Designing a minibinder for inosine-5'-monophosphate dehydrogenase

The target is inosine-5'-monophosphate dehydrogenase from Euryarchaeota, possibly just one domain of it. Its site is formed mostly by helices and loops, with hydrophobic side chains beside charged ones.

Target sequence: MAREFGLEVRDVMTYPAITEDEDASVAKISKDMKMSEIGSLVITKEDKPVGIVTDRDIVIKVMMKGRNPGKLKVKEIMSSPLVTIEADTSLRGACKLLLEKGIRRLLVIEDGELVGIVSLRNIVTREPMHVRKYLF

Starting binder, 64 residues: QEEVSFEDLLFILIRFLYKHSDDNKSFEKKFKKISKKYSKSFKKFGISIKQLLSAYKKSKKKIN

Folding the sequences together gives this model.
């Protein structure tokens, strides 16, 4: 059976999804982002996804406010509630959902499992978020 | 509680500014503006404005 030629969420999402517990420090999250060269992580409570934290959250909610990342738990700055989408959803469908919900990121599910994170930026650029021009 | 790494925070700041800049000139302007405006906040992490600007210049040279 021939697959449609359109791109799907799986084709542009950030993969794999990196997770951390909601009680992890923002310092730990910052280290994870650098080591894996990613701008967002899924936050869990008792192994269940409960939020997403981004590099934007860290800059705006922590660095610009002079808060100590080592003394903050990620749950204090993360975004919720989560909205999920299936990995085989069209990019058009994902864009509509992001705009309808007024959110920047969706949790990508495949066969009941968390497999990635997709953002409006991923969809517009048609590629995963990677830091290719920076020293790391 | 964990200690904060300069390299981790620099990565995060550069990534954020890159995503919100149209070109290198816009990036540099925003980086300098934020570094000056929030210098007290960065000092709490042991990060001086001098260190930030120096690290930025080094990363800019490597990219080019």
């Amino acid at each position: 059976m021939a697959r449609e030629f359109g791109l799907e969420v799986r084709d542009v999402m950030t993969y794999p999804a990196i997770t951390e517990d909601e009680d992890a420090s923002v310092a730990k999250i910052s280290k994870d982002m650098k080591m894996s060269e990613i701008g967002s992580l899924v936050i869990t409570k008792e192994d269940k996804p409960v939020g997403i934290v981004t590099d934007r959250d860290i800059v705006i909610k922590v660095m610009m406010k002079g808060r100590n990342p080592g003394k903050l738990k990620v749950k204090e700055i993360m975004s919720s509630p989560l909205v999920t989408i299936e990995a085989d959803t069209s990019l058009r469908g994902a864009c509509k959902l992001l705009l309808e919900k007024g959110i920047r990121r969706l949790l990508v599910i495949e066969d009941g499992e968390l497999v990635g994170i997709v953002s409006l930026r991923n969809i517009v650029t048609r590629e995963p978020m990677h830091v290719r021009k920076y020293l790391f | 509680q964990e200690e904060v790494s300069f390299e981790d925070l620099l990565f995060i700041l550069i990534r954020f500014l890159y995503k919100h800049s149209d070109d290198n000139k816009s990036f540099e302007k925003k980086f300098k503006k934020i570094s000056k405006k929030y210098s007290k906040s960065f000092k709490k992490f042991g990060i001086s404005i001098k260190q930030l600007l120096s690290a930025y210049k080094k990363s800019k040279k490597k990219i080019n």

Binder helix 1 lies across target M33, I58 and V59 and reaches a charged cluster of D55, R105 and R121. Helix 2 covers target M63, M64 and the following loop. All structures here, and all effects on binding drawn from them, are computed rather than measured. Each variant is made from, and compared with, the incumbent, the best binder so far.

What follows from E3->Y/L13->Y/I14->L/K19->I? In helix 1, E3 grazes target A27, L13 rests on target V59 and M63, and I14 has no steady partner. K19 forms a salt bridge with target D55 and a backbone hydrogen bond to target R121.

Result: The predicted effect is strongly negative, and no reliable pose emerges. Losing the lysine's charge is a plausible cause, though it is not isolated.

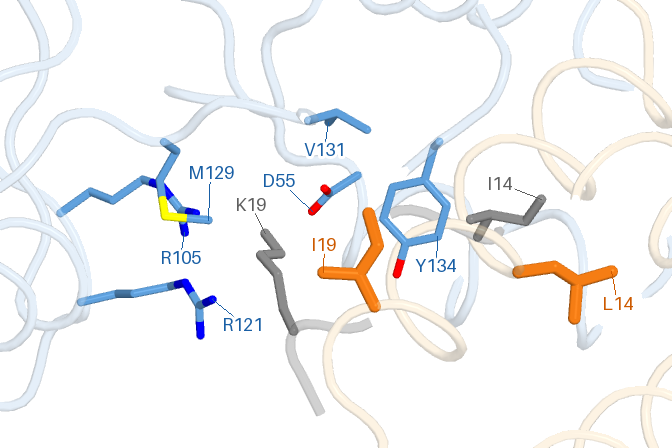
K19->I and I14->L on the earlier pose, with old side chains gray, new ones orange and target residues, including D55, R121 and Y134, blue. Only one of the repeated predictions is pictured each time, with dashes for its possible hydrogen bonds; the text counts only contacts that most of the models share.

How does Q1->R/E2->Y/D8->E fare? In the opening loop, Q1 touches target K71 and E2 skims the area around target A27. In helix 1, D8 sits against target S30, K31 and K34.

Result: It comes out far behind in the prediction, with no dependable placement. Position 8 may lack room for a longer side chain.

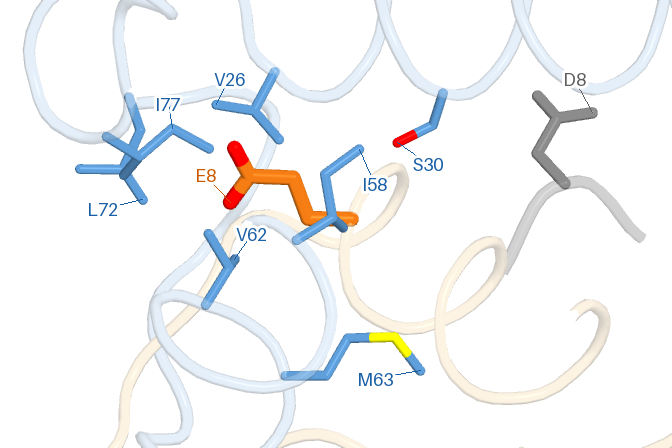
D8->E on the earlier pose, with target V26, S30 and I58.

What about E7->A/R15->Y/Y18->W/I34->M? E7 brushes target K34, while R15 pairs with target D55 and lies on I38 and G39. Y18 has no regular contact, and I34 in helix 2 meets target M64.

Result: Predicted binding is greatly reduced, and the binder's position is uncertain. A bulky ring may fit poorly where the flexible arginine lay.

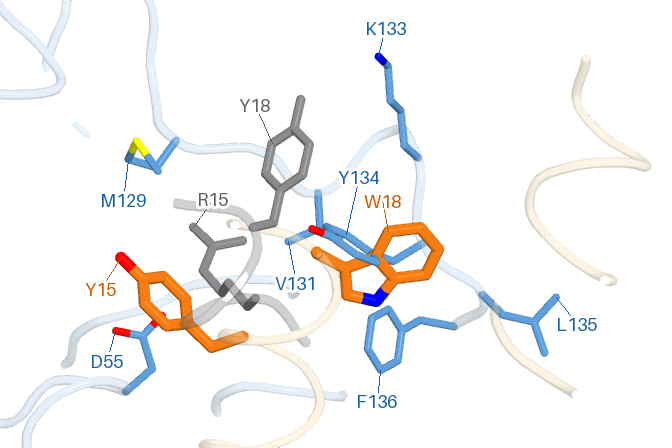
R15->Y and Y18->W on the earlier pose, with target D55, M129 and Y134.

Does E2->S/F27->Y/I63->A matter? E2 only skims the target, and F27 in helix 2 and I63 in helix 3 make no lasting contact.

Result: The variant underperforms badly in silico, yielding no trustworthy pose. The contacts do not explain this.

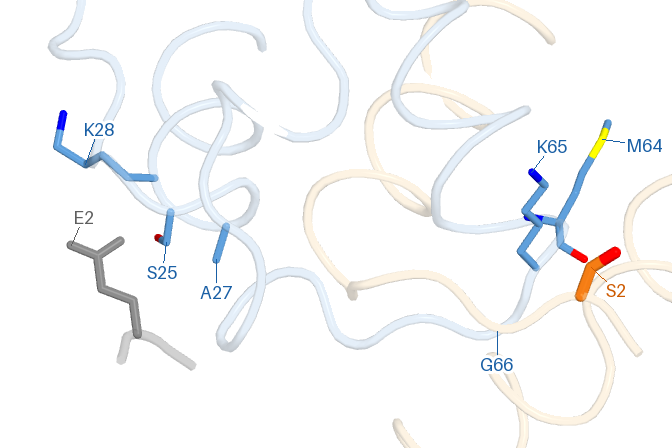
E2->S on the earlier pose, with target S25, A27 and K28.

What would you expect of E2->Q/R15->P/F16->L/S41->G? R15 holds its bridge to target D55, and F16 covers target R56 and V59. E2 is peripheral, and S41 in helix 2 lightly touches target M63 through G66.

Result: These mutations are predicted to destabilize the complex severely, leaving no clear binding mode. Proline lacks a backbone amide hydrogen and probably disrupts helix 1.

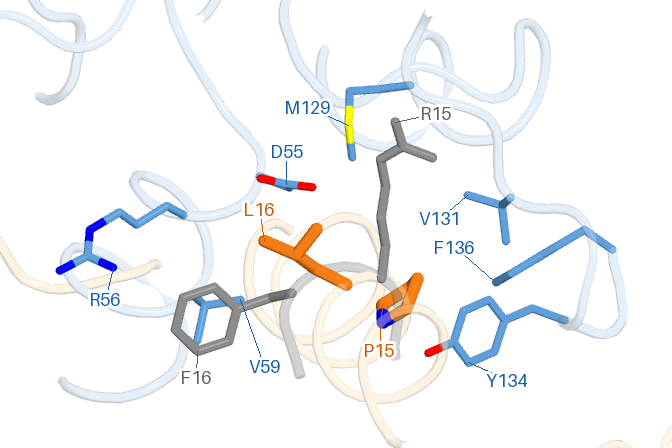
R15->P and F16->L on the earlier pose, with target D55, R56 and V59.

Where does S5->T/I12->V/F45->I land? S5 has no steady partner, I12 nestles among target S30, M33, D55 and I58, and F45 in helix 2 lies on target M63, G66, R67 and P69.

Result: It comes out far ahead in the prediction and becomes the incumbent. V12 and I45 keep the same partners, T5 remains free, and binder V4 gains target A27. Smaller hydrophobic side chains may let both helices seat better, but no single mutation can take the credit.

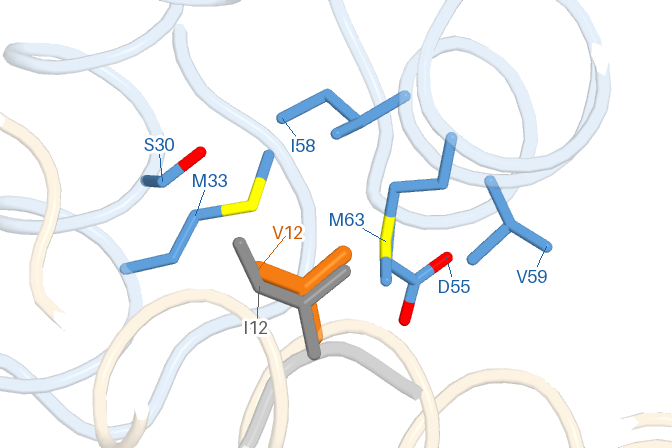
I12->V among target S30, M33, D55 and I58.

What does F11->Y/F16->Y/Y18->Q/K57->E do? F11 lies on target M33, K34 and E37. In this incumbent, F16 touches target R56, V59 and I60, Y18 touches target M129 and Y134, and K57 in helix 3 has no partner.

Result: Predicted binding is improved, and all four mutations carry forward. Y11 adds target V131, Y16 loses target I60, Q18 hydrogen-bonds to the backbone of target R132, and E57 stays free. Tyrosine may suit these partly charged surfaces by keeping the ring while adding a polar tip.

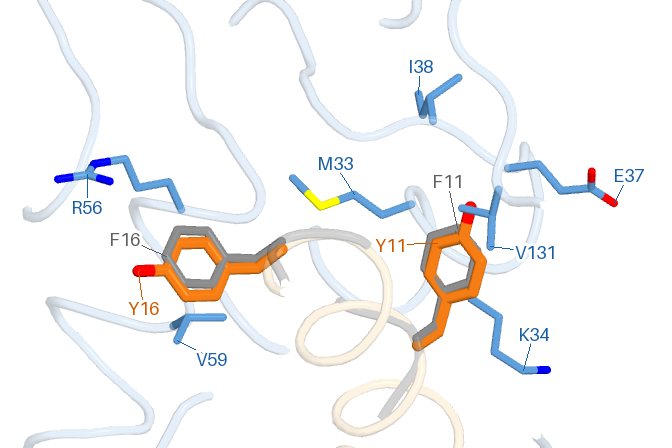
F11->Y and F16->Y with target M33, K34, E37, R56 and V59.

And Y38->L/S41->W, both in helix 2? Y38 leans on target M64, while S41 hydrogen-bonds to that residue's backbone and also touches target K65.

Result: The predicted effect is sharply negative. The binder shifts, both new side chains meet target M63 instead, and helix 1 loses contacts with target V131. Tryptophan is probably too large to replace serine's close backbone interaction.

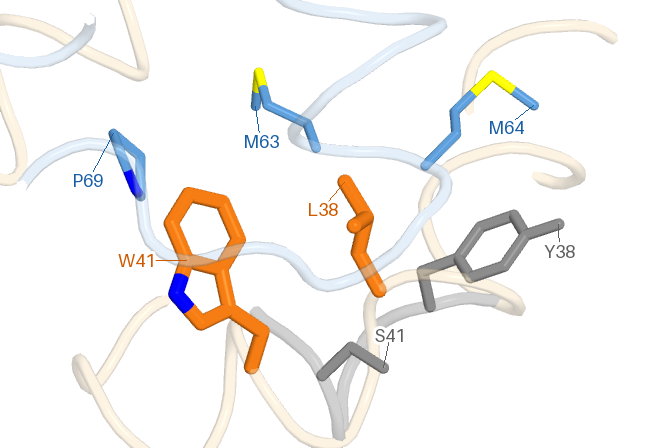
S41->W and Y38->L with target M63, M64 and P69, the old binder overlaid on the new pose.

How about D8->R/Y16->R/Q18->V/N24->Y? D8 contacts target S30 and K31, Y16 covers target R56 and V59, and Q18 bonds to target R132. N24 in helix 2 has no partner.

Result: The variant falls far behind in the prediction and cannot be placed reliably. The new arginines may be repelled by target K31 and R56.

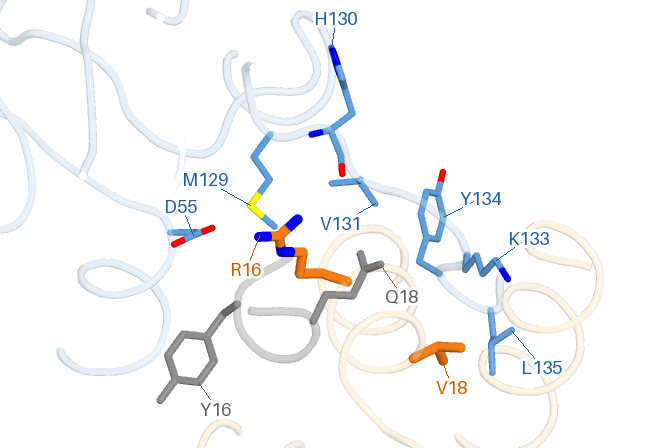
Y16->R and Q18->V on the earlier pose, with target D55, M129 and V131.

What happens with I14->V/R15->P/Y56->F? I14 now touches target Y134. R15 bridges to target D55, contacts I38, G39 and V131, and hydrogen-bonds to the target's M129 backbone. Y56 in helix 3 makes no steady contact.

Result: Predicted binding is heavily reduced, without a credible pose. This again suggests that helix 1 cannot accommodate proline here.

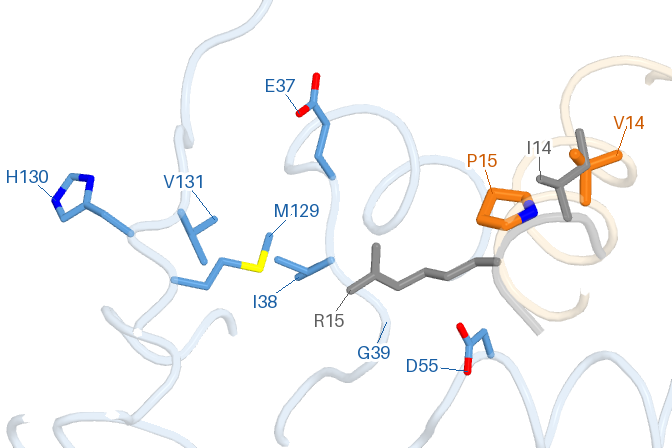
R15->P and I14->V with target I38, D55, M129 and V131.

Which way does E2->G/E3->M/E7->I/K19->E go? E2 and E3 graze target A27, and E7 rests on target K34. K19 pairs with target D55 and touches M129, close to the target's positive R105.

Result: It is predicted to destabilize the complex greatly. I7 keeps target K34, while G2 and M3 have no partners. E19 bridges to target R121 but sits near target D55, and the pose moves. Repulsion from that aspartate may outweigh the new bridge.

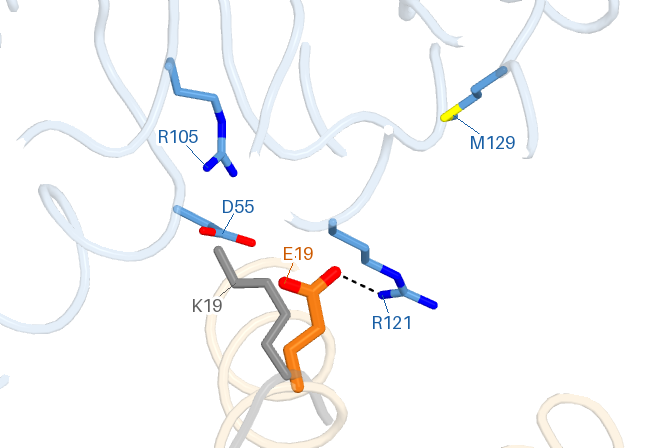
K19->E with target D55, R105, R121 and M129.

What do you make of L10->K/V12->I/K19->R? L10 touches target F136, V12 sits by target M33 and I58, and K19 bridges to target D55.

Result: Predicted binding is essentially unchanged, so the incumbent stays. K10 keeps target F136, and I12 adds target M63. R19 loses the bridge and lies near target R105 and R121, making a backbone hydrogen bond to the latter. Neither valine at 12 nor that particular bridge seems essential.

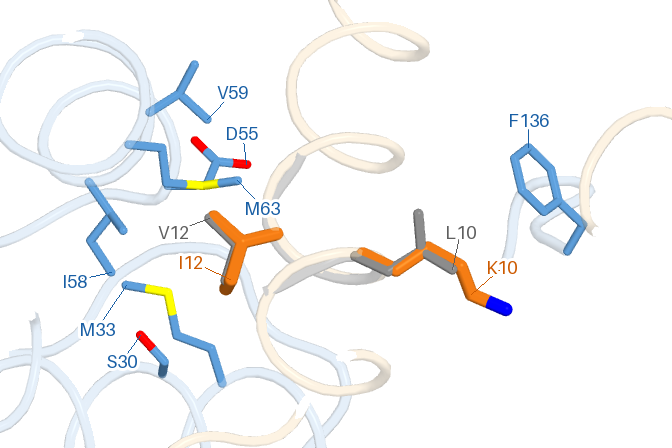
V12->I and L10->K with target M33, I58, M63 and F136.

How does L10->A/K19->L/A55->D compare? L10 and helix 3's A55 both touch target F136, while K19 pairs with target D55.

Result: It underperforms by a wide margin in silico. A10 and D55 of the binder both lose target F136, and L19 rests on target R121 without a salt bridge. Either the lost packing or the lost positive charge could be responsible.

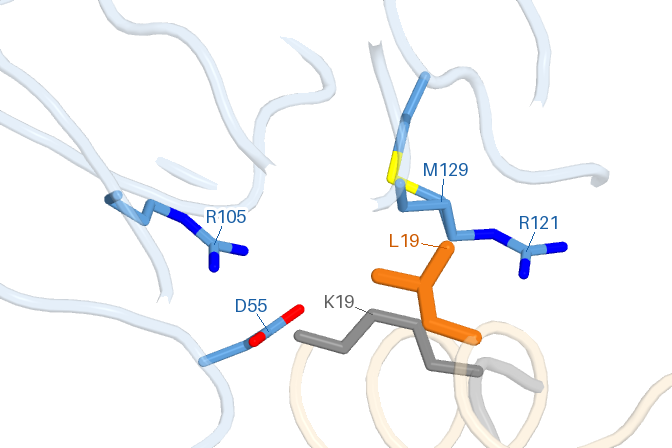
K19->L with target D55, R105, R121 and M129.

What comes of D8->A/L13->Y? Along helix 1, D8 lies against target S30 and K31, and L13 touches only target V59.

Result: The predicted effect is positive, making this the incumbent. A8 adds target K34, Y13 adds target M63, and binder V4 trades target A27 and P69 for K31. Alanine favors helices and may fit more closely, while tyrosine spans more hydrophobic surface. L13->Y also appeared in the first variant, so a poor combination need not condemn each mutation in it.

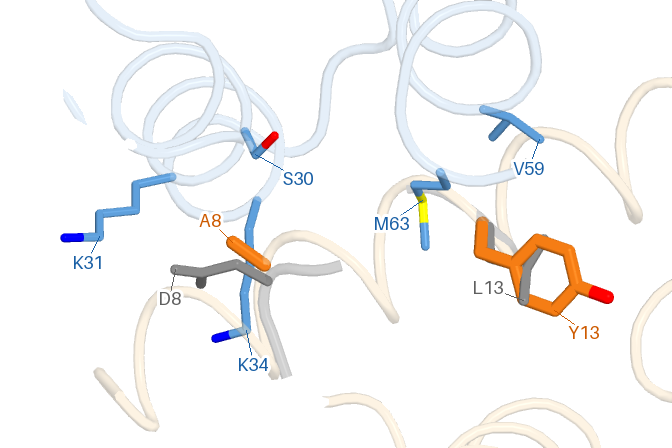
D8->A and L13->Y with target S30, K31, K34, V59 and M63.

What is the effect of Q1->S/R15->S/S35->T? R15 lies on target I38 and G39 and bridges to target D55. Neither Q1 nor helix 2's S35 has a steady partner here.

Result: Predicted binding stays about level, and the incumbent is kept. S15 only brushes target D55, so the arginine's bridge appears dispensable in this design. The earlier losses may owe more to tyrosine, proline or their accompanying mutations.

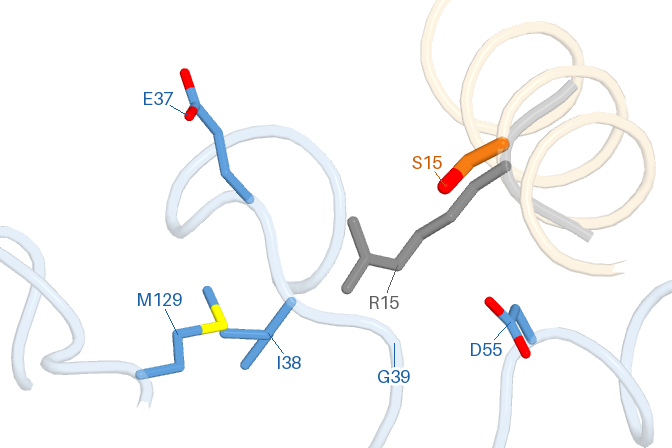
R15->S with target I38, G39 and D55.

Where does V4->N/Y13->L/Y38->W lead? V4 contacts target K31, Y13 spans target V59 and M63, and Y38 leans on target M64.

Result: It comes out far behind in the prediction. N4 scarcely reaches target K31, though L13 keeps both partners. W38 hydrogen-bonds to the backbone of target M63 and contacts G66 and P69, while the binder shifts and its S41 loses target M64. The larger ring may pull helix 2 out of place.

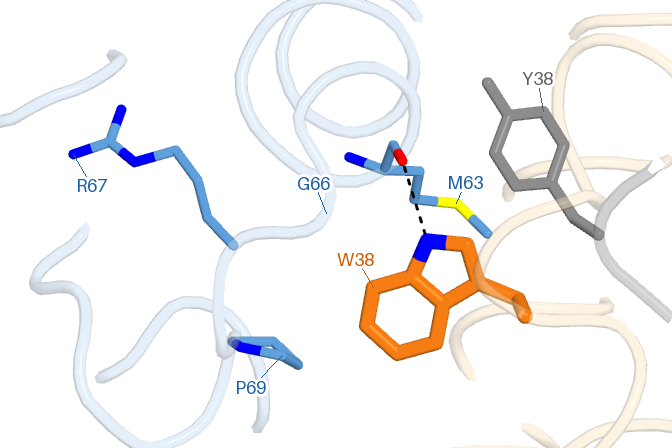
Y38->W with target M63, G66 and P69, the old binder overlaid on the new pose.

The best design therefore combines S5->T/I12->V/F45->I, F11->Y/F16->Y/Y18->Q/K57->E and D8->A/L13->Y. It far outperforms the start in silico, with a confidently predicted interface in which T5 now hydrogen-bonds to target K31.

Final sequence: QEEVTFEALLYVYIRYLQKHSDDNKSFEKKFKKISKKYSKSFKKIGISIKQLLSAYEKSKKKIN

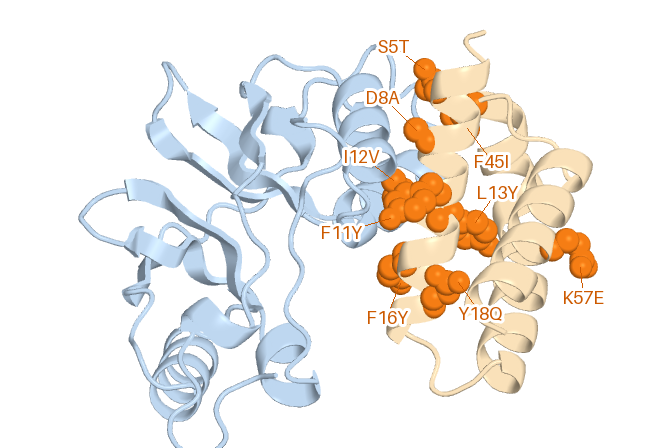
The final complex, target pale blue and binder pale orange, with side chains that differ from the start as orange spheres.

So what does this target want? On helix 1, the predictions favor a small residue at 8 against target S30 and K31, and valine or isoleucine at 12 against target M33 and I58. They favor tyrosines at 11, 13 and 16, and a positive side chain at 19 near target D55, while position 15 accepts arginine or serine. On helix 2, they favor Y38 and S41 at target M64, with hydrophobic F42 and I45 over target M63.

The predictions disfavor proline in helix 1, long charged residues at 8, acidic or aliphatic residues at 19, and tryptophan at 38 or 41. Because every variant combines mutations, each of these preferences remains an inference.